The target is a cytoplasmic protein from Salmonella enterica.

Target sequence: MRDIVTFSADNAGPEPDGIKIRPCKYAVAQTGYLVSAAEFEFVPLWRFYCLHCDRPVKLVMAQGQEPAHFMHVDNDLSDIAGTCPFVLKA

Starting nanobody binder, numbered sequentially along its chain: QVQLQESGGGLVQSGGSLRLSCAASRNLSSLNLMGWYRQAPGNQRELVASIDRLGTTLYVDSVKGRFTISRDIAENTVYLQMNSLNPEDTAVYYCKGSLFDRDRRVSYWGKGTQVTVSS

The two are predicted to dock like this:
């Protein structure tokens, strides 16, 4: 569980549709390689995807107390809320 | 279409071992990410282990050091060796394979195999 959810979601952003997006530590690049958010020194021009639901995620670099992580970026995540561990119903 | 079939599940005593197999109906090399997931009653399906096309592996903390994912590309099979099993490992285990198709990831799931660990 730690390598999937590594920090508090208190800073997960607003809950615009009753959905909370939790950060994740790992993703898969479009080439099929497993990647850790922590391995990057800058945001590359790559596409990343969630290991659980296959939806697009973006790399967010470390800032303050928040380590580098991946976040879901789709406009509508309602169909996977409650089934993807990183997309929660509020 | 790719079909995945799990086998090797069953009933085992706490502390025991099982080896799960996931056979693919087509060339495994076209699936660039393979993984094992599990779902206990009343819980969400969760990742257990994943292996990419370079052989890089990822394990969730609860199984690290006890489970090993591997693949045999020639046999179109992915394995999960499960050692030191405990009752909390009881779940249906699913194999997942995915690839990038044009502009999205496409995933295929097996039907699942039951693992029951008795105390």
């Amino acid at each position: 569980m730690r390598d999937i959810v590594t920090f508090s979601a208190d800073n997960a952003g607003p809950e615009p549709d009753g959905i909370k997006i939790r950060p994740c530590k790992y993703a898969v690049a479009q080439t099929g390689y497993l990647v850790s958010a922590a391995e990057f020194e800058f945001v590359p021009l790559w596409r990343f995807y969630c290991l659980h639901c296959d939806r697009p995620v973006k790399l967010v670099m470390a800032q303050g107390q928040e380590p580098a992580h991946f976040m879901h970026v789709d406009n509508d995540l309602s169909d996977i809320a409650g089934t993807c561990p990183f997309v929660l119903k509020a | 279409q790719v079909q995945l079939q799990e086998s090797g599940g069953g009933l085992v005593q706490s502390g025991g071992s099982l080896r799960l197999s996931c056979a693919a109906s087509r060339n495994l090399s076209s699936l660039n990410l393979m993984g094992w997931y599990r779902q206990a009653p009343g819980n969400q399906r969760e990742l257990v282990a994943s292996i990419d096309r370079l052989g890089t592996t990822l394990y969730v903390d609860s199984v690290k050091g006890r489970f090993t994912i591997s693949r045999d590309i020639a046999e179109n099979t992915v394995y999960l060796q499960m050692n030191s099993l405990n009752p909390e490992d009881t779940a249906v285990y699913y194999c997942k394979g995915s690839l990038f198709d044009r502009d999205r990831r496409v995933s295929y799931w097996g039907k699942g195999t039951q693992v029951t660990v008795s105390s």

All structures and changes in binding described here are computed predictions, not laboratory measurements.

## Variant 1: F100I

Phe100, in the binder's CDR3 loop, rests against target Gln30 and Tyr49. Does F100I leave the target bound more firmly than the starting design, our initial template, does?

Prediction: No, less firmly. The variant cannot be placed reliably on the target, so its contacts are unknown. In this template, the aromatic ring may supply packing that the smaller isoleucine cannot match. Phe100 stays.

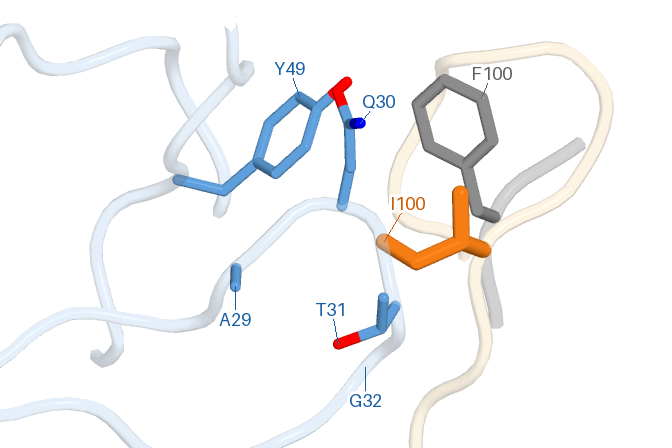
F100I near target Gln30 and Tyr49, with the old side chain gray, the new one orange and target residues blue. Here and below, any dashes link polar atoms that lie close in one sampled model; the text follows the consensus of the predictions, so the two can differ.

## Variant 2: S30I and R105Y

Binder Ser30, in CDR1, has no consistent target contact, while Arg105, in CDR3, lies against target Val28, Tyr49 and Asp54. How does predicted affinity change with S30I and R105Y?

Prediction: It holds about steady. Ile30 also finds no partner. Tyr105 keeps arginine's contacts and adds hydrogen bonds to the backbone of target Ala29 and Gly32, yet the pair brings no clear gain. Neither substitution is kept.

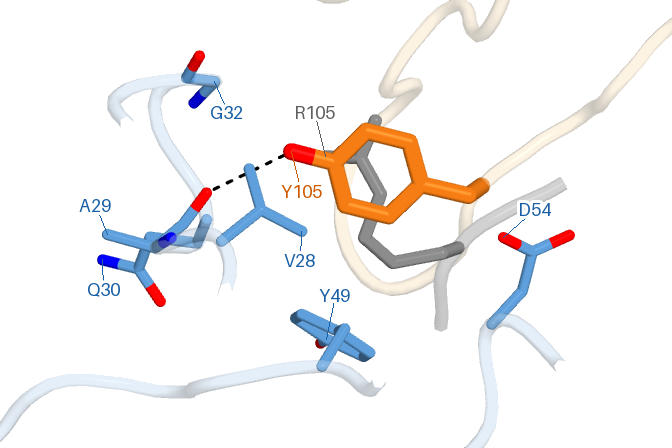
R105Y among target Val28, Ala29, Gly32, Tyr49 and Asp54.

## Variant 3: T56D

Thr56, in the binder's CDR2, only grazes target Leu34. Should T56D be considered a downgrade from the template?

Prediction: Yes, a downgrade. Asp56 grazes the same residue, so the contacts do not explain the loss, though a charge near a hydrophobic side chain may be unwelcome. Thr56 stays.

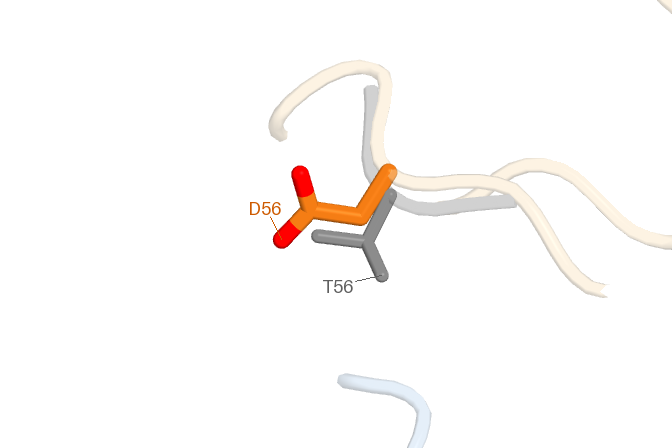
T56D, with no target residue close enough to be drawn.

## Variant 4: L54R

Binder Leu54, in CDR2, leans on target Tyr33. Is the target held more firmly after L54R?

Prediction: Yes, modelled binding is firmer. Arg54 still lies against Tyr33 and adds a hydrogen bond to the backbone of target Leu34. Its long side chain probably preserves the packing while providing a donor for this target strand. L54R joins the template.

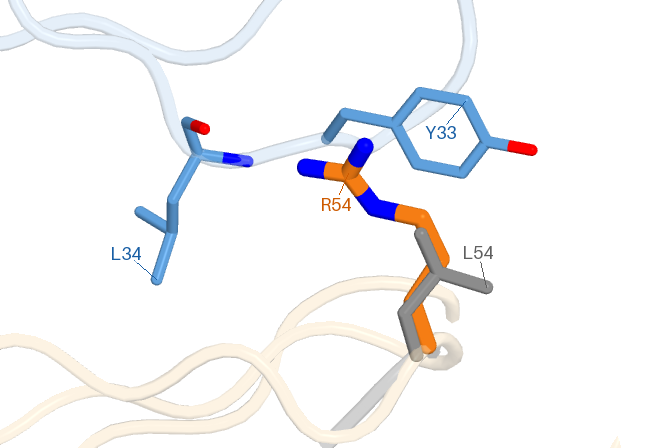
L54R beside target Tyr33 and Leu34.

## Variant 5: T57V and L58S

In the binder's CDR2, Thr57 brushes target Leu34, and Leu58 sits against target Tyr26 and Leu34. Describe the change in predicted affinity from T57V with L58S.

Prediction: It falls sharply, and no dependable bound arrangement emerges. Loss of leucine's hydrophobic contact is a plausible cause, but this variant cannot separate the substitutions. Both are dropped.

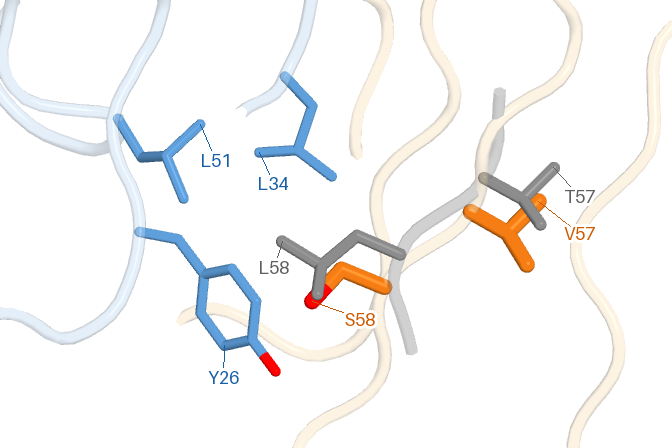
T57V and L58S near target Tyr26, Leu34 and Leu51.

## Variant 6: D103E

Binder Asp103, in CDR3, just reaches target Arg47 and Tyr49. Is D103E a step down from the template?

Prediction: No, essentially a lateral move. The longer Glu103 meets Arg47 in a salt bridge and makes a backbone hydrogen bond with Tyr49. The cost of ordering and desolvating a flexible, charged side chain may cancel these gains. Asp103 stays.

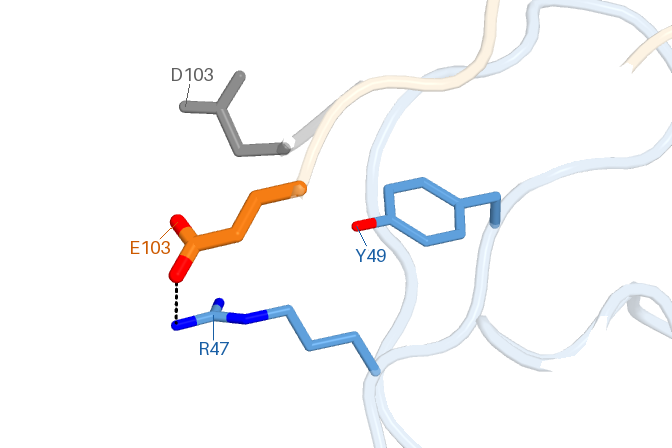
D103E beside target Arg47 and Tyr49.

## Variant 7: R54G

Binder Arg54 contacts target Tyr33 and hydrogen-bonds to the backbone of target Leu34. Does R54G give a firmer hold than the template?

Prediction: No, a weaker hold is expected. Gly54 hardly reaches Tyr33, and the bond to Leu34 disappears. Binder Arg53 gains a hydrogen bond to the backbone of target Thr31, apparently too little compensation. Arg54 stays.

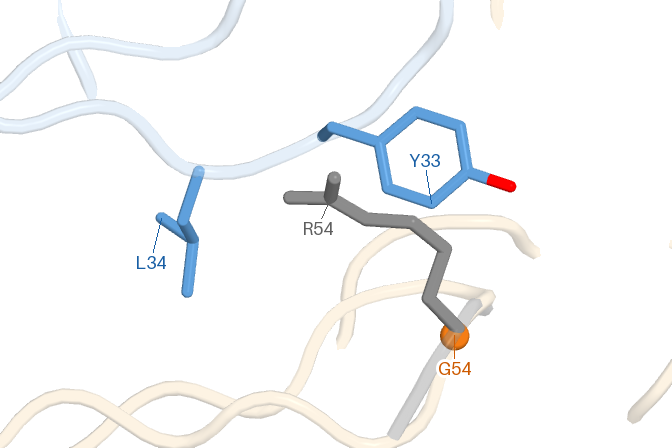
R54G beside target Tyr33 and Leu34.

## Variant 8: D52V

Binder Asp52, in CDR2, nestles against target Tyr33 and Leu34 and hydrogen-bonds to the latter's backbone. What happens to predicted affinity with D52V?

Prediction: It drops steeply, leaving no trustworthy model of the complex. Valine's side chain cannot form hydrogen bonds, so it may leave a target backbone group covered but unpaired. Asp52 stays.

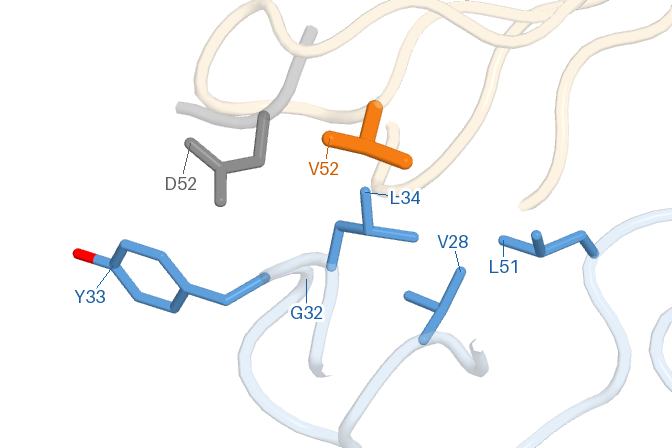
D52V near target Val28, Tyr33, Leu34 and Leu51.

## Variant 9: D52T

D52T puts a hydroxyl where binder Asp52 meets target Tyr33 and the Leu34 backbone. Should this variant count as a downgrade?

Prediction: Yes, a large one, with no reliable placement on the target. Threonine can form hydrogen bonds, but its branched, neutral side chain probably lacks the reach or charge of aspartate. The template is unchanged.

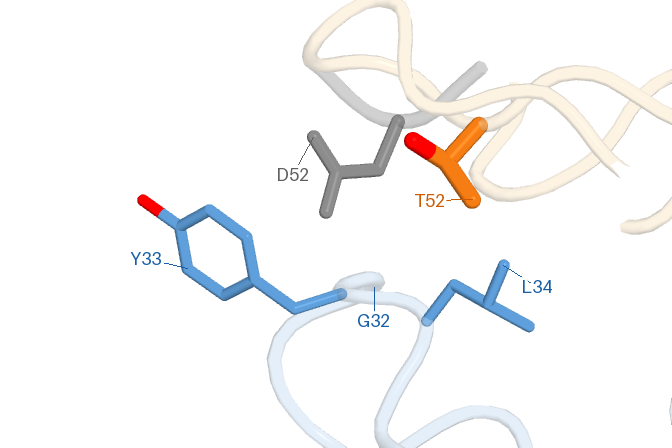
D52T beside target Gly32, Tyr33 and Leu34.

## Variant 10: L58S

Binder Leu58 touches target Tyr26 and Leu34. Does L58S alone leave the target more firmly bound?

Prediction: No, computed binding is far weaker, and the binder's position becomes uncertain. This substitution is thus sufficient for a loss like that in variant 5. Small, polar serine presumably cannot cover the hydrophobic patch formed by these target residues. Leu58 stays.

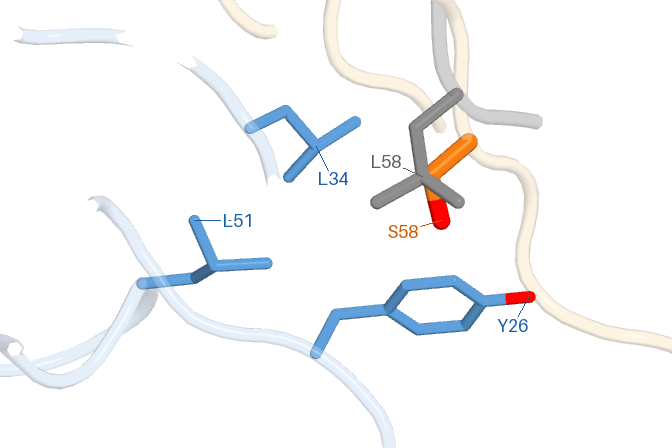
L58S near target Tyr26, Leu34 and Leu51.

## Variant 11: N32R

Binder Asn32, in CDR1, lies against target Gly32. How does predicted affinity respond to N32R?

Prediction: It stays about level. Arg32 only skims target Thr31 and Gly32, suggesting that asparagine's closer fit contributes little. The substitution is not adopted.

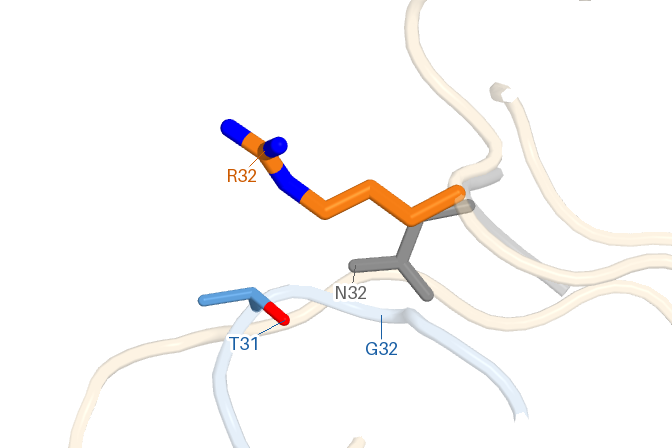
N32R beside target Thr31 and Gly32.

## Variant 12: D52S

D52S swaps binder Asp52, the partner of target Tyr33 and Leu34, for a small, unbranched polar residue. Is this a downgrade?

Prediction: Yes, a severe one, and the contacts cannot be modelled with confidence. Branching alone therefore seems not to explain the valine and threonine results; the missing carboxylate is the likelier common cause. Asp52 stays.

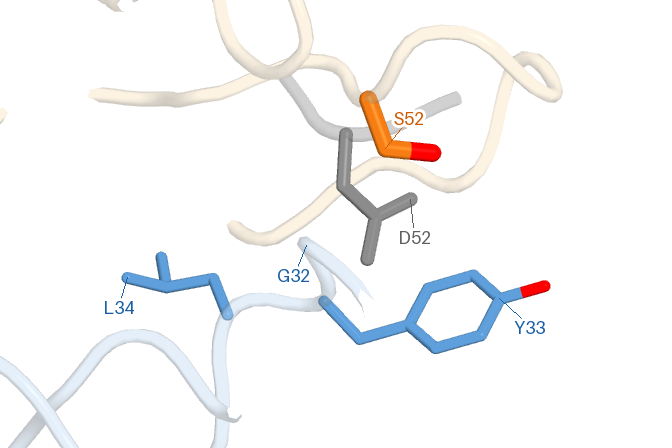
D52S beside target Gly32, Tyr33 and Leu34.

## Variant 13: L33F and R54L

Binder Leu33, in CDR1, touches target Val28 and Leu34, while binder Arg54 engages target Tyr33 and the Leu34 backbone. Do L33F and R54L together tighten the hold?

Prediction: No, the modelled hold loosens. Phe33 keeps leucine's contacts and reaches target Leu51, while Leu54 retains the Tyr33 contact without the hydrogen bond. Elsewhere, binder Ser50 loses contact with Leu34, and binder Arg53 bonds to the backbone of target Thr31. Undoing L54R could account for the decline, so the effect of L33F remains unresolved. Neither is kept.

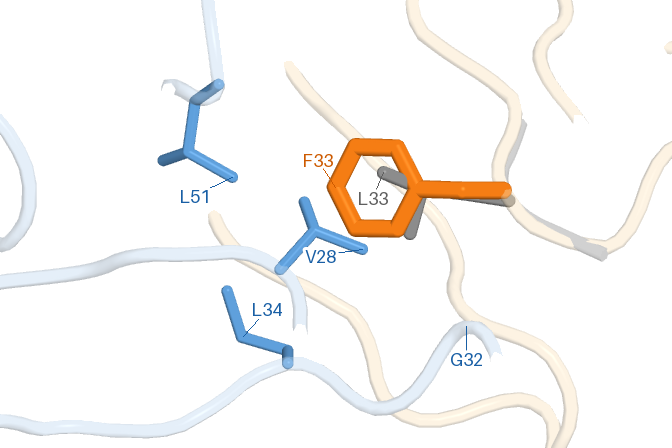
L33F among target Val28, Gly32, Leu34 and Leu51.

## Variant 14: D52G and R105H

Binder Asp52 engages target Tyr33 and Leu34, and binder Arg105 rests on target Val28, Tyr49 and Asp54. Describe the effect of D52G with R105H on predicted affinity.

Prediction: It falls a long way, with no credible bound structure. The other substitutions at binder position 52 point to the lost aspartate, although histidine's share is unknown. Both are discarded.

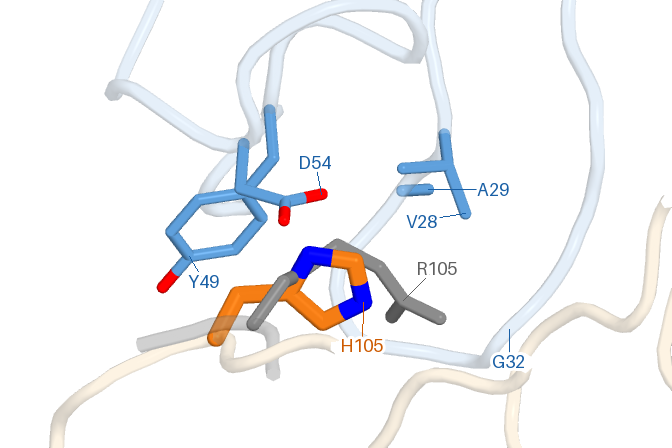
R105H near target Val28, Tyr49 and Asp54.

## Variant 15: N32D and F100I

Binder Asn32 contacts target Gly32, and binder Phe100 contacts target Gln30 and Tyr49. Is combining N32D and F100I a step down from the template?

Prediction: No, an upgrade. Asp32 remains against Gly32, and Ile100 keeps Tyr49 but not Gln30, so the contacts do not explain the gain. F100I alone hurts the starting design, which suggests that its effect depends on Asp32, on the binder's Arg54, or on both; alternatively, N32D may simply outweigh it. Both substitutions enter the template.

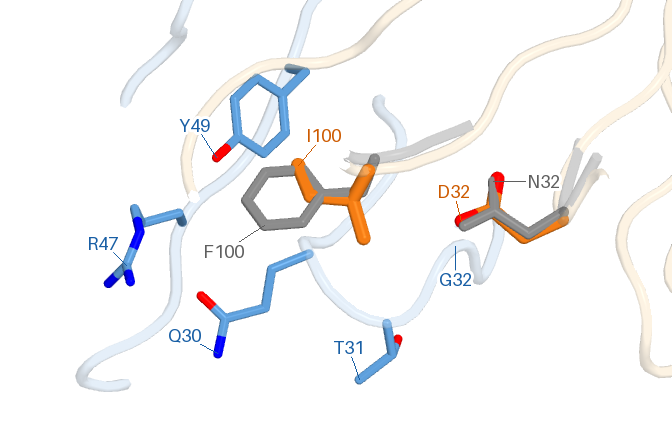
N32D and F100I near target Gln30, Gly32, Arg47 and Tyr49.

## Variant 16: R105L

Binder Arg105 lies across target Val28, Tyr49 and Asp54. Is the target bound more firmly with R105L?

Prediction: Yes, firmer binding is expected. Leu105 touches the same residues, while binder Ile100 now reaches target Gln30 and binder Arg53 leaves target Tyr33. A compact aliphatic side chain may fit the Val28 and Tyr49 surface better than charged arginine or the bulkier tyrosine of variant 2. R105L is carried forward.

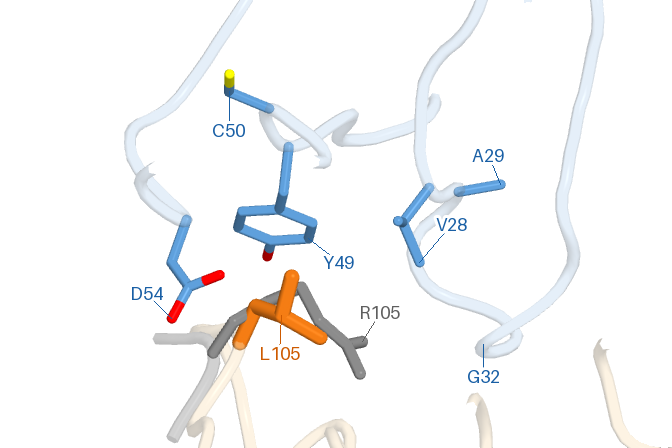
R105L among target Val28, Tyr49 and Asp54.

## Variant 17: D101Y

Binder Asp101, in CDR3, makes no lasting contact with the target. What does D101Y do to predicted affinity?

Prediction: It is essentially unchanged. Tyr101 also fails to engage the target, which probably explains why so different a side chain matters so little. Asp101 stays.

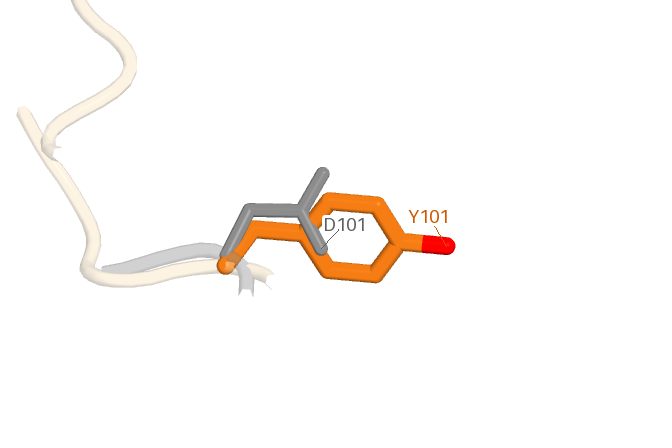
D101Y, with no target residue near enough to be drawn.

## What the target favors

The best design carries N32D, L54R, F100I and R105L. It is predicted to bind far better than the starting design, with moderate confidence in the modelled interface.

Final sequence: QVQLQESGGGLVQSGGSLRLSCAASRNLSSLDLMGWYRQAPGNQRELVASIDRRGTTLYVDSVKGRFTISRDIAENTVYLQMNSLNPEDTAVYYCKGSLIDRDRLVSYWGKGTQVTVSS

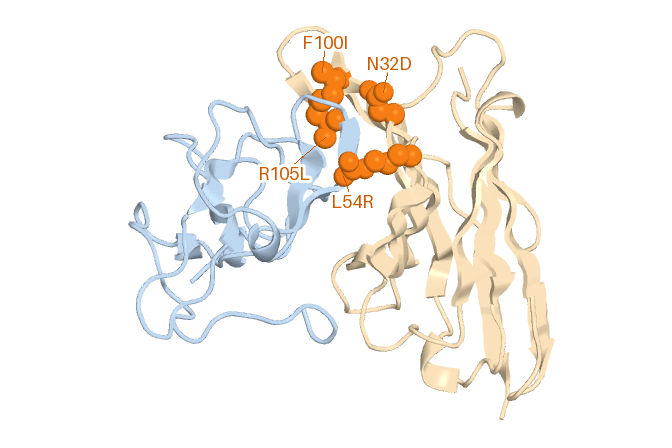
The final complex, with the target pale blue, the binder pale orange and side chains that differ from the start as orange spheres.

The predictions favor a binder that combines hydrogen bonds to the target's backbone with hydrophobic cover nearby. Along the strand bearing target Tyr33 and Leu34, this means aspartate at binder position 52 and arginine at 54. Binder Leu58 covers target Tyr26, and binder Leu33 covers target Val28 and Leu34. Around target Tyr49, the favored binder residues are the aliphatic Leu105 and Ile100, the latter supported only alongside Asp32 and Arg54.

Other modelled contacts are untested by substitution. Binder Tyr37 and Lys96 bond to the backbone of target Leu51, binder Lys96 and Ser107 engage target Asp54, and binder Gln44 bonds to the backbone of target Gly82.

The predictions argue most strongly against replacing binder Asp52, even with a small polar residue, or changing Leu58 to serine; giving up Arg54 also costs. The substitutions tried at binder positions 30 and 101, which lack steady contacts, show no clear benefit, and neither does an added salt bridge from position 103.